A phenylalanine sitting in a loop, alongside helices and strands that mix hydrophobic and acidic side chains, marks this site on a nucleotidyltransferase domain-containing protein from Planctomycetota. The binder is a 117-residue nanobody, numbered sequentially rather than by an antibody scheme. All structures and outcomes here are computed predictions, and none comes from an experiment.

Target sequence: MVSFDKSVLNKCKAAVKEIVPEAEIYLFGSRARGEAQEFSDYDILIIVDQNADLKLSEKILDQIYPIELETEAMISFVVQNRKEWESPLSRAMPFHKNIKREGIRI

Starting binder: QVQLQESGGGLVQPGGSLRLSCAASGSISGIKNMGWYRQAPGKQREPVAISKFTGITKYAEPVKGRFTISRDNAQNKVYLQMNSLKPEDTAVYYCWLSEYFRLEKSWGQGTQVTVSS

The two are predicted to dock like this:
């Protein structure tokens, strides 16, 4: 069905929530679809209620980096503001539709 | 915007060696992982090797023990040493990289490797 290590996802969730306790977090991409190949990333969407700027992304990266070292997983993430994510324009975009179809909340 | 340029491909006999090089240039915000994919005629692009930002390297099973990836972070270059080449290694080889905070990989134009007697 899906091809992912729950331990990796739990570590990611804990790391993100340390920075943004109310973050809504999704796994998407090939691992969520059960189509992961060798070298596939864990693709993570992080939805937050604050400005999704570079400073926030850097704080999250600092917490994700040790997980990549420990687990040897490849982890990619993107941070989105909830109001922008839920806007009519965003909801019409292919990326938003893909998350709705295949995303796994973690 | 990142530009990637591969070099070092060519025609070689089975058992021979080639060294591929790839240079990254342009507007680079921060290189994370670099690696090589290949695509044989009529097949999908497949992974060959990756050099992770951690210094860890990984190889696809068909090339383990024969190919070695390395990188020069100061010059933003990645290399693929290909030894004991076989006809099934014939493909266009693509350099790629990922950057922090970007989901999309950047890809080079490819360099042809042909292994034929």
């Amino acid at each position: 069905m899906v091809s992912f290590d729950k331990s990796v996802l739990n570590k990611c969730k804990a790391a993100v929530k340390e920075i943004v306790p109310e973050a809504e977090i999704y796994l998407f991409g090939s691992r969520a679809r059960g189509e992961a190949q060798e070298f596939s990333d864990y693709d993570i969407l992080i939805i937050v209620d604050q400005n999704a700027d570079l400073k926030l992304s850097e704080k999250i990266l600092d917490q994700i980096y040790p997980i990549e070292l420990e687990t040897e997983a490849m982890i990619s993430f993107v941070v989105q503001n909830r109001k922008e994510w839920e806007s009519p324009l965003s909801r019409a975009m292919p990326f938003h539709k893909n998350i709705k179809r295949e995303g796994i909340r973690i | 915007q990142v530009q990637l340029q591969e070099s070092g491909g060519g025609l070689v006999q089975p058992g021979g060696s080639l060294r591929l090089s790839c240079a990254a240039s342009g507007s680079i915000s921060g290189i994370k992982n670099m690696g090589w994919y290949r695509q044989a005629p009529g097949k999908q692009r497949e992974p060959v090797a990756i050099s992770k930002f951690t210094g860890i390297t990984k190889y696809a099973e068909p090339v383990k023990g024969r190919f070695t990836i390395s990188r020069d972070n100061a010059q933003n270059k990645v290399y693929l040493q290909m030894n004991s080449l076989k006809p099934e290694d014939t493909a266009v080889y693509y350099c790629w990289l990922s950057e922090y905070f970007r989901l999309e990989k950047s890809w080079g134009q490819g360099t042809q490797v042909t292994v034929s007697s």

At the start, that phenylalanine, target F39, meets binder P47, I50 and K58. The binder's CDR1 reaches target E68 and I75, CDR2 covers Y65 to M74, and CDR3 lies against helix residues from L54 to L61 and the strand around F77. Each variant is made from and compared with the reference, the best design so far.

## Variant I56->R

With I56->R, predicted affinity increases over the starting design. In CDR2, isoleucine only grazes target E72, whereas arginine lies against it, forms a salt bridge and hydrogen-bonds to the backbone of target L69. A long, positive side chain appears to suit this acidic spot, and the edit is carried forward.

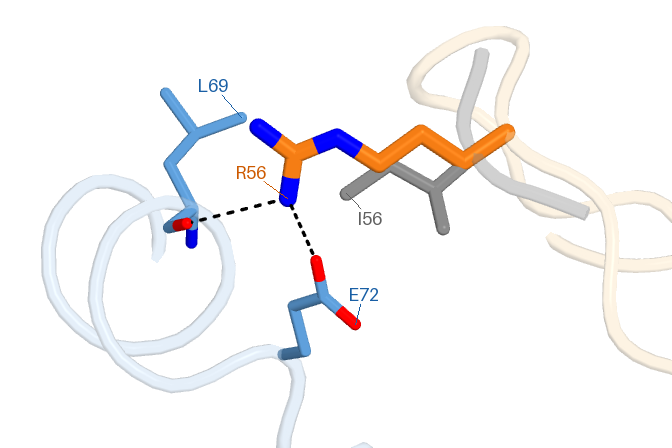
Binder I56->R beside target L69 and E72, with the old side chain in gray, the new one in orange and target residues in blue. The close-ups each come from a single predicted structure, whose polar contacts are dashed; a bond that most other predictions lack is treated as absent in the text.

## Variant K105->D

K105->D gives a predicted loss in affinity and is dropped. The CDR3 lysine forms a salt bridge with target D41, so aspartate would put like charges together. Repulsion is a plausible cause, though the variant cannot be placed reliably on the target.

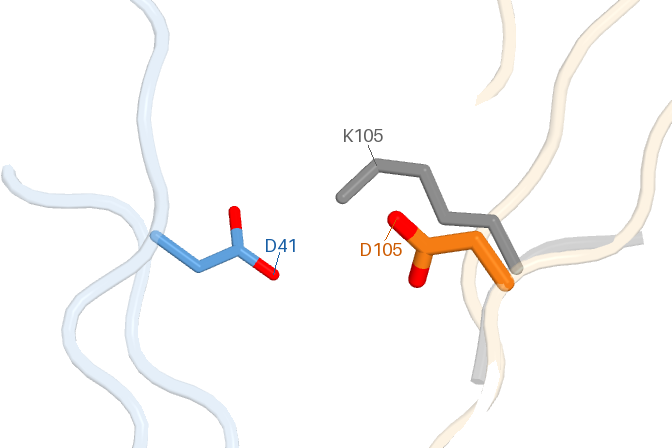
Binder K105->D with target D41.

## Variant F101->N

Relative to the reference, F101->N is predicted to bind worse. The CDR3 phenylalanine rests against target L54, S57, E58, L61 and F77, between helix and strand. No dependable binding mode emerges with asparagine, which is probably too small and polar for this patch, so F101 stays.

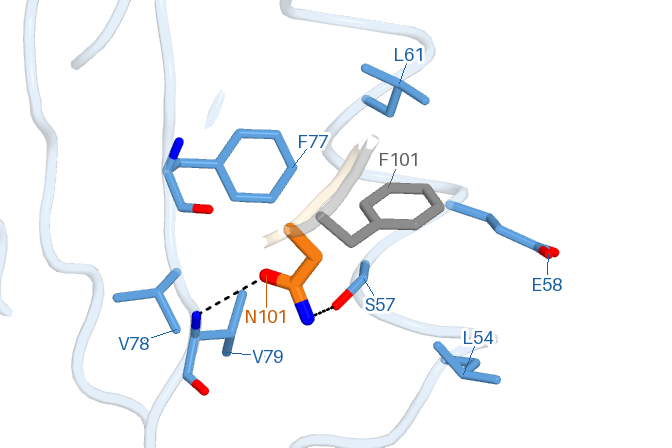
Binder F101->N among target L54, S57, E58, L61 and F77.

## Variant L103->I

Carrying L103->I, the binder is expected to attach more firmly. In the reference, this CDR3 leucine touches target F28, V78 and F95. Isoleucine gives up F95 but adds target D43, S76 and F77, suggesting that its branching fits the strands better. The edit joins the reference.

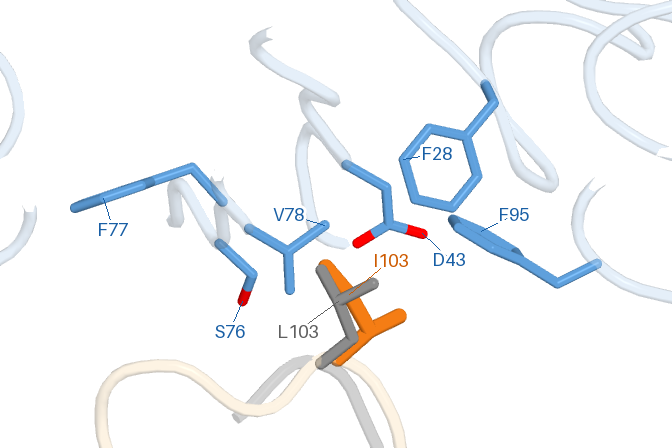
Binder L103->I with target F28, D43, S76, F77, V78 and F95.

## Variant N33->F

Following N33->F, computed affinity decreases sharply. The CDR1 asparagine only brushes target M74, and the variant has no trustworthy placement. There may be no room for a ring here, although the contacts do not establish that. N33 is retained.

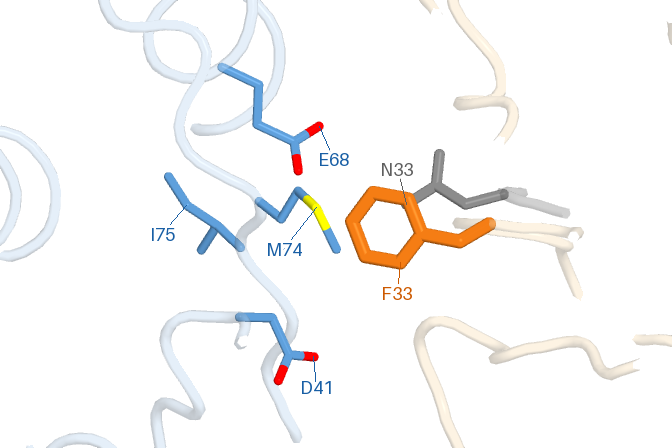
Binder N33->F near target D41, E68, M74 and I75.

## Variant K52->Y

K52->Y shows a modelled loss in affinity and is discarded. Like the CDR2 lysine, tyrosine hydrogen-bonds to the backbone of target E72 and leans on target M74, which now also meets binder W96. These contacts do not explain the loss.

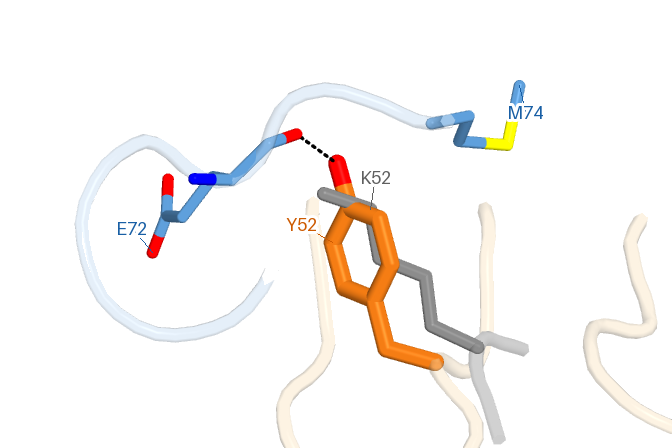
Binder K52->Y with target E72 and M74.

## Variant K52->M with F53->Y

Together, K52->M and F53->Y are predicted to bind far better than the reference. Methionine trades lysine's hydrogen bond to the target E72 backbone for packing against that residue, and keeps target M74. Tyrosine preserves the ring's contacts with target Y65 and E68, reaches L61 and adds a hydrogen bond to E68.

Nearby, binder T54 gains contact with target Y65 and E68, and binder R56 settles against target E72. CDR2 as a whole seems to fit more closely, but neither edit can be credited alone. Both are carried forward.

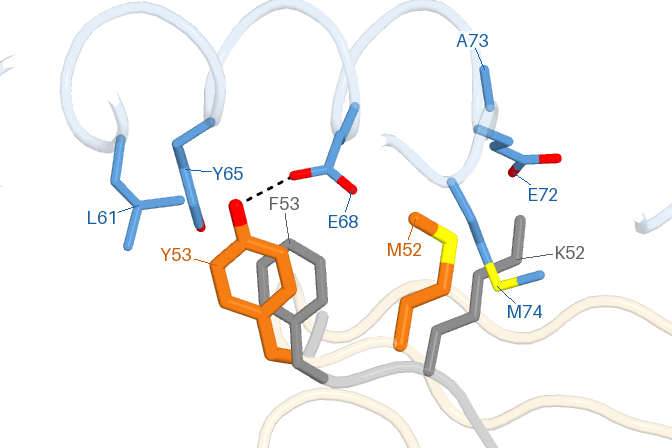
Binder K52->M and F53->Y with target L61, Y65, E68, E72, A73 and M74.

## Variant F101->I

With F101->I, the binder is expected to hold less firmly, and the edit is rejected. Phenylalanine spans the target helix and F77, while isoleucine merely skims target L54. Binder I103 also loses target D43. Hydrophobicity alone appears insufficient without the reach of a ring.

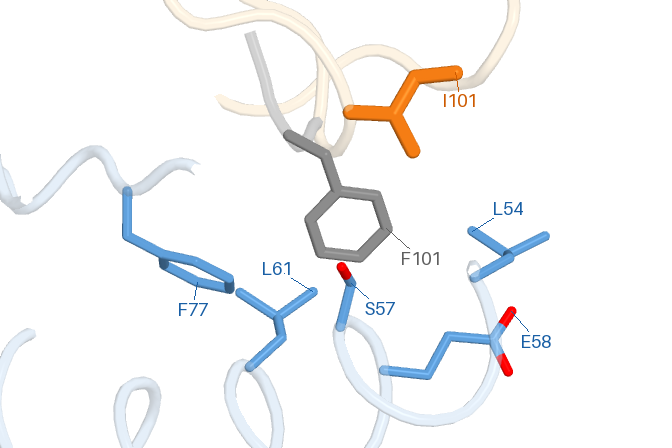
Binder F101->I among target L54, S57, E58, L61 and F77.

## Variant Y59->R with Y100->F

Predicted affinity is roughly maintained after Y59->R and Y100->F, and neither is adopted. Binder position 59 hardly reaches target F39 with either side chain. Position 100 meets target L61 with or without its hydroxyl, although binder Y53 loses that residue. Both edits may be neutral, or their effects may cancel.

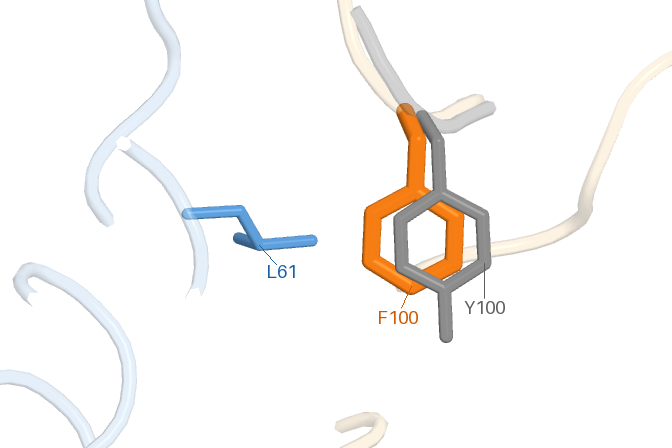
Binder Y100->F with target L61.

## Variant T54->L

T54->L brings a large predicted loss in affinity. The CDR2 threonine nestles against target Y65, E68 and L69, of which leucine keeps only Y65. Binder M52 also loses target E72, and binder Y53 loses target L61. The larger side chain probably pushes the loop off the helix, and T54 stays.

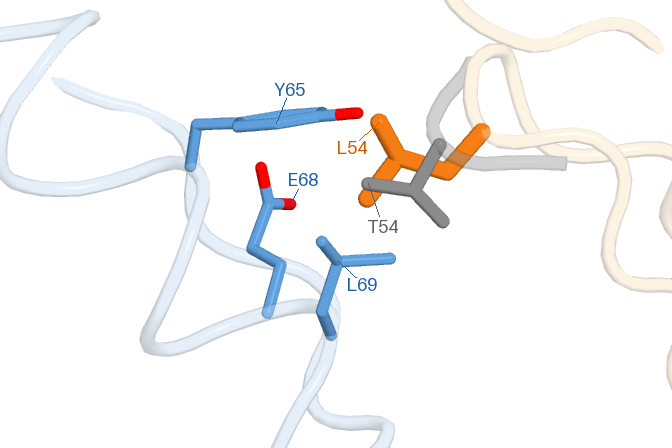
Binder T54->L with target Y65, E68 and L69.

## Variant K58->H

Against the reference, K58->H is modelled to bind worse and is set aside. Histidine reproduces lysine's contacts with target F39 and E72, including the hydrogen bond to the E72 backbone. However, binder M52 loses target E72, and binder T54 loses target E68 and L69, so the cost may arise elsewhere in CDR2.

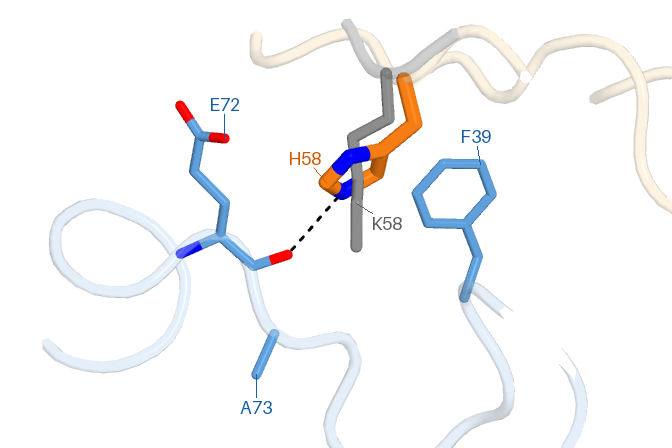
Binder K58->H with target F39, E72 and A73.

## Variant R56->I

Carrying R56->I, a return to the starting residue, the binder is expected to attach about as firmly. Isoleucine still touches target L69 and E72 but cannot hydrogen-bond to the L69 backbone, and binder T54 loses target E68. Arginine's earlier salt bridge is absent from this reference, which may be why it now offers no clear advantage. The reference keeps R56.

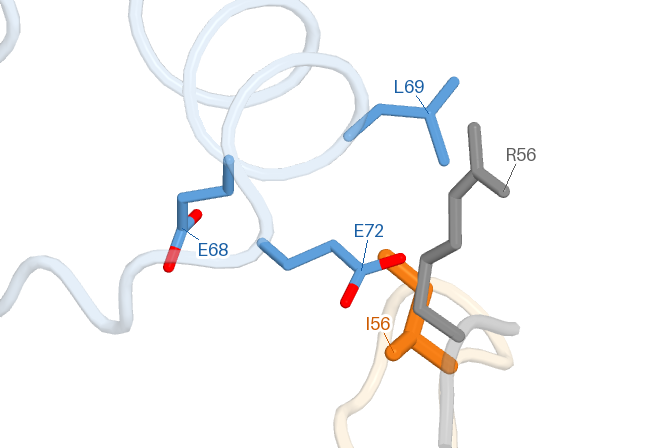
Binder R56->I with target E68, L69 and E72.

## Variant R56->L

After R56->L, computed affinity stays about level, and the reference is unchanged. Leucine likewise keeps target L69 and E72 without the hydrogen bond. Binder K32 loses its salt bridge to target E68, while binder M52 and T54 lose target E72 and E68 respectively. Not every modelled contact, it seems, is essential.

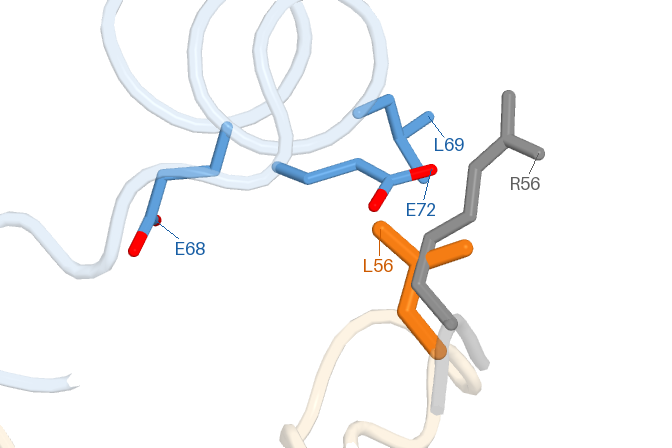
Binder R56->L with target E68, L69 and E72.

## Variant F101->Y

F101->Y yields essentially no change in predicted affinity and is not adopted. Tyrosine covers target L54, S57, E58, L61 and F77 just as phenylalanine does. Beside the losses with asparagine and isoleucine, this points to the aromatic ring as the feature that matters.

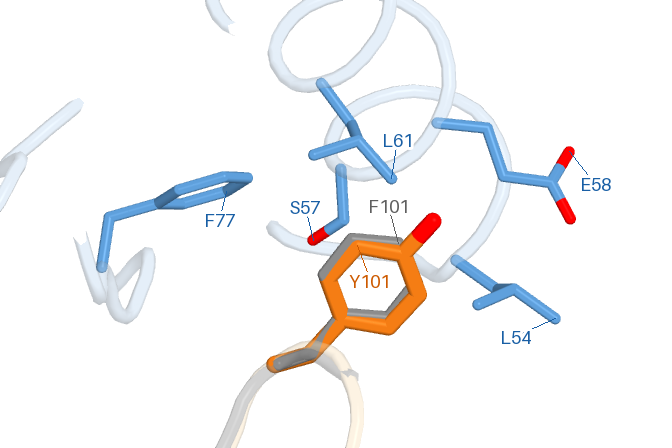
Binder F101->Y among target L54, S57, E58, L61 and F77.

## Variant K32->P

Relative to the reference, K32->P is predicted to bind far worse, so K32 remains. The CDR1 lysine forms a salt bridge with target E68 and a hydrogen bond to the target I75 backbone, whereas proline makes no lasting contact. Binder F101 also loses target L61, and binder I103 loses target D43 and S76. Besides removing a polar anchor, proline may distort the loop.

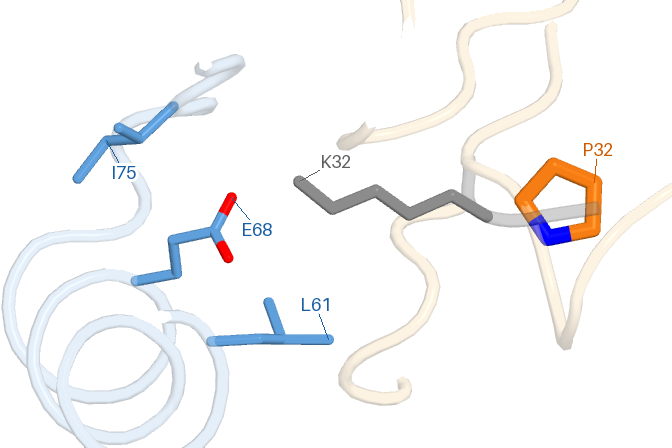
Binder K32->P with target L61, E68 and I75.

## Variant I103->F

With I103->F, the binder is expected to hold with about equal firmness. The ring keeps all of isoleucine's contacts and extends to target I44 and F95. This patch apparently accepts a larger hydrophobic group without rewarding it, and I103 stays.

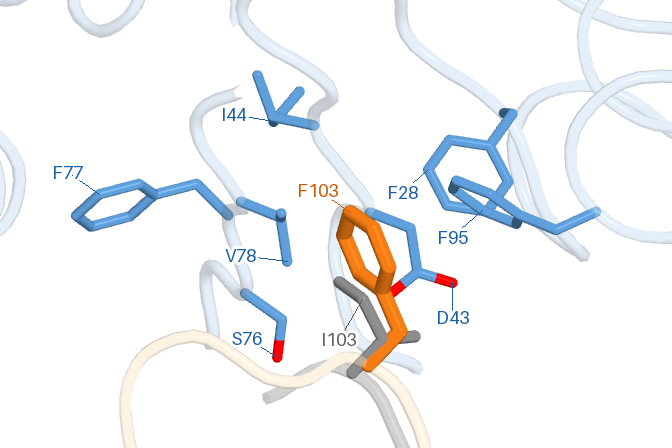
Binder I103->F with target F28, D43, I44, S76, F77, V78 and F95.

## Variant K32->Y with Y53->V

Predicted affinity falls steeply with K32->Y and Y53->V, and both are dropped. In the reference, both binder residues bond to target E68, with K32 also reaching target I75 and Y53 covering target L61 and Y65. The variant has no reliable bound arrangement. Losing both partners of E68 could be responsible, but the edits' effects cannot be separated.

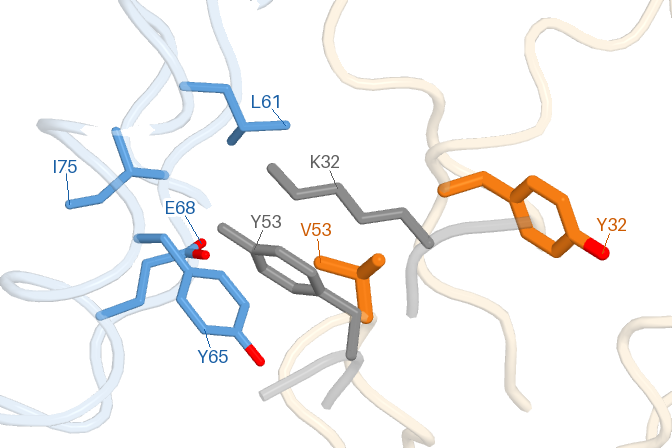
Binder K32->Y and Y53->V with target L61, Y65, E68 and I75.

## Variant K58->F

K58->F produces a large computed loss in affinity and is rejected. Lysine lies along target F39 and E72 and donates a hydrogen bond to the E72 backbone, which a phenyl ring cannot do. The variant's placement is uncertain. Since histidine keeps that bond and still fares worse than lysine, charge or flexibility probably matters too.

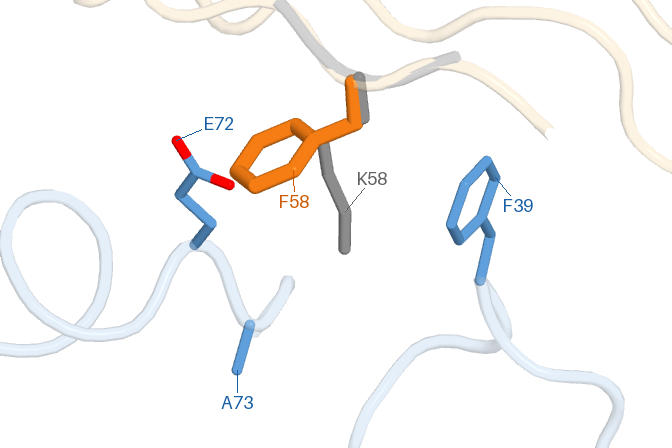
Binder K58->F, laid onto the earlier design's pose, with target F39, E72 and A73.

## The resulting design

The best design overall carries K52->M, F53->Y, I56->R and L103->I. It is predicted to bind far better than the start, and its interface is modelled with confidence.

Final binder: QVQLQESGGGLVQPGGSLRLSCAASGSISGIKNMGWYRQAPGKQREPVAISMYTGRTKYAEPVKGRFTISRDNAQNKVYLQMNSLKPEDTAVYYCWLSEYFRIEKSWGQGTQVTVSS

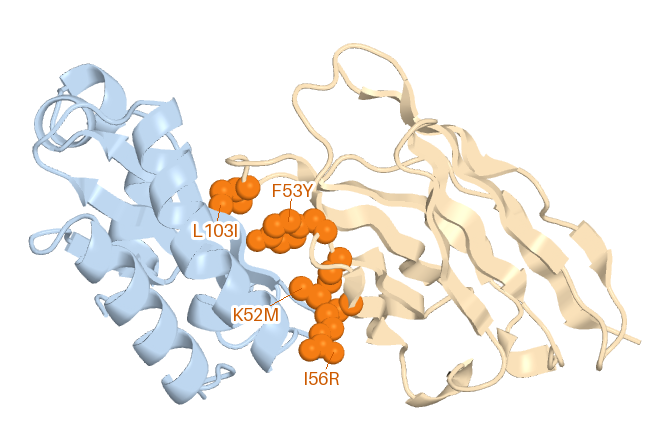
The whole final complex, with the target in pale blue, the binder in pale orange and the side chains that differ from the start as orange spheres.

## What this target wants

The predictions favor lysines at binder positions 32, 58 and 105, facing target E68, E72 and D41. In CDR2, they favor M52 together with Y53, covering target M74 and the helix around E68, and a compact threonine at 54. Once these are present, position 56 accepts arginine, isoleucine or leucine.

In CDR3, they favor an aromatic ring at 101, between the target helix and F77. Position 103 suits a hydrophobic side chain against the target strands, with isoleucine ahead of leucine and about level with phenylalanine.

On the binder, the predictions argue against proline at 32, a bulky ring at 33, tyrosine at 52, leucine at 54, rings at 58, smaller nonaromatic residues at 101, an acid at 105, and the pairing of Y32 with V53.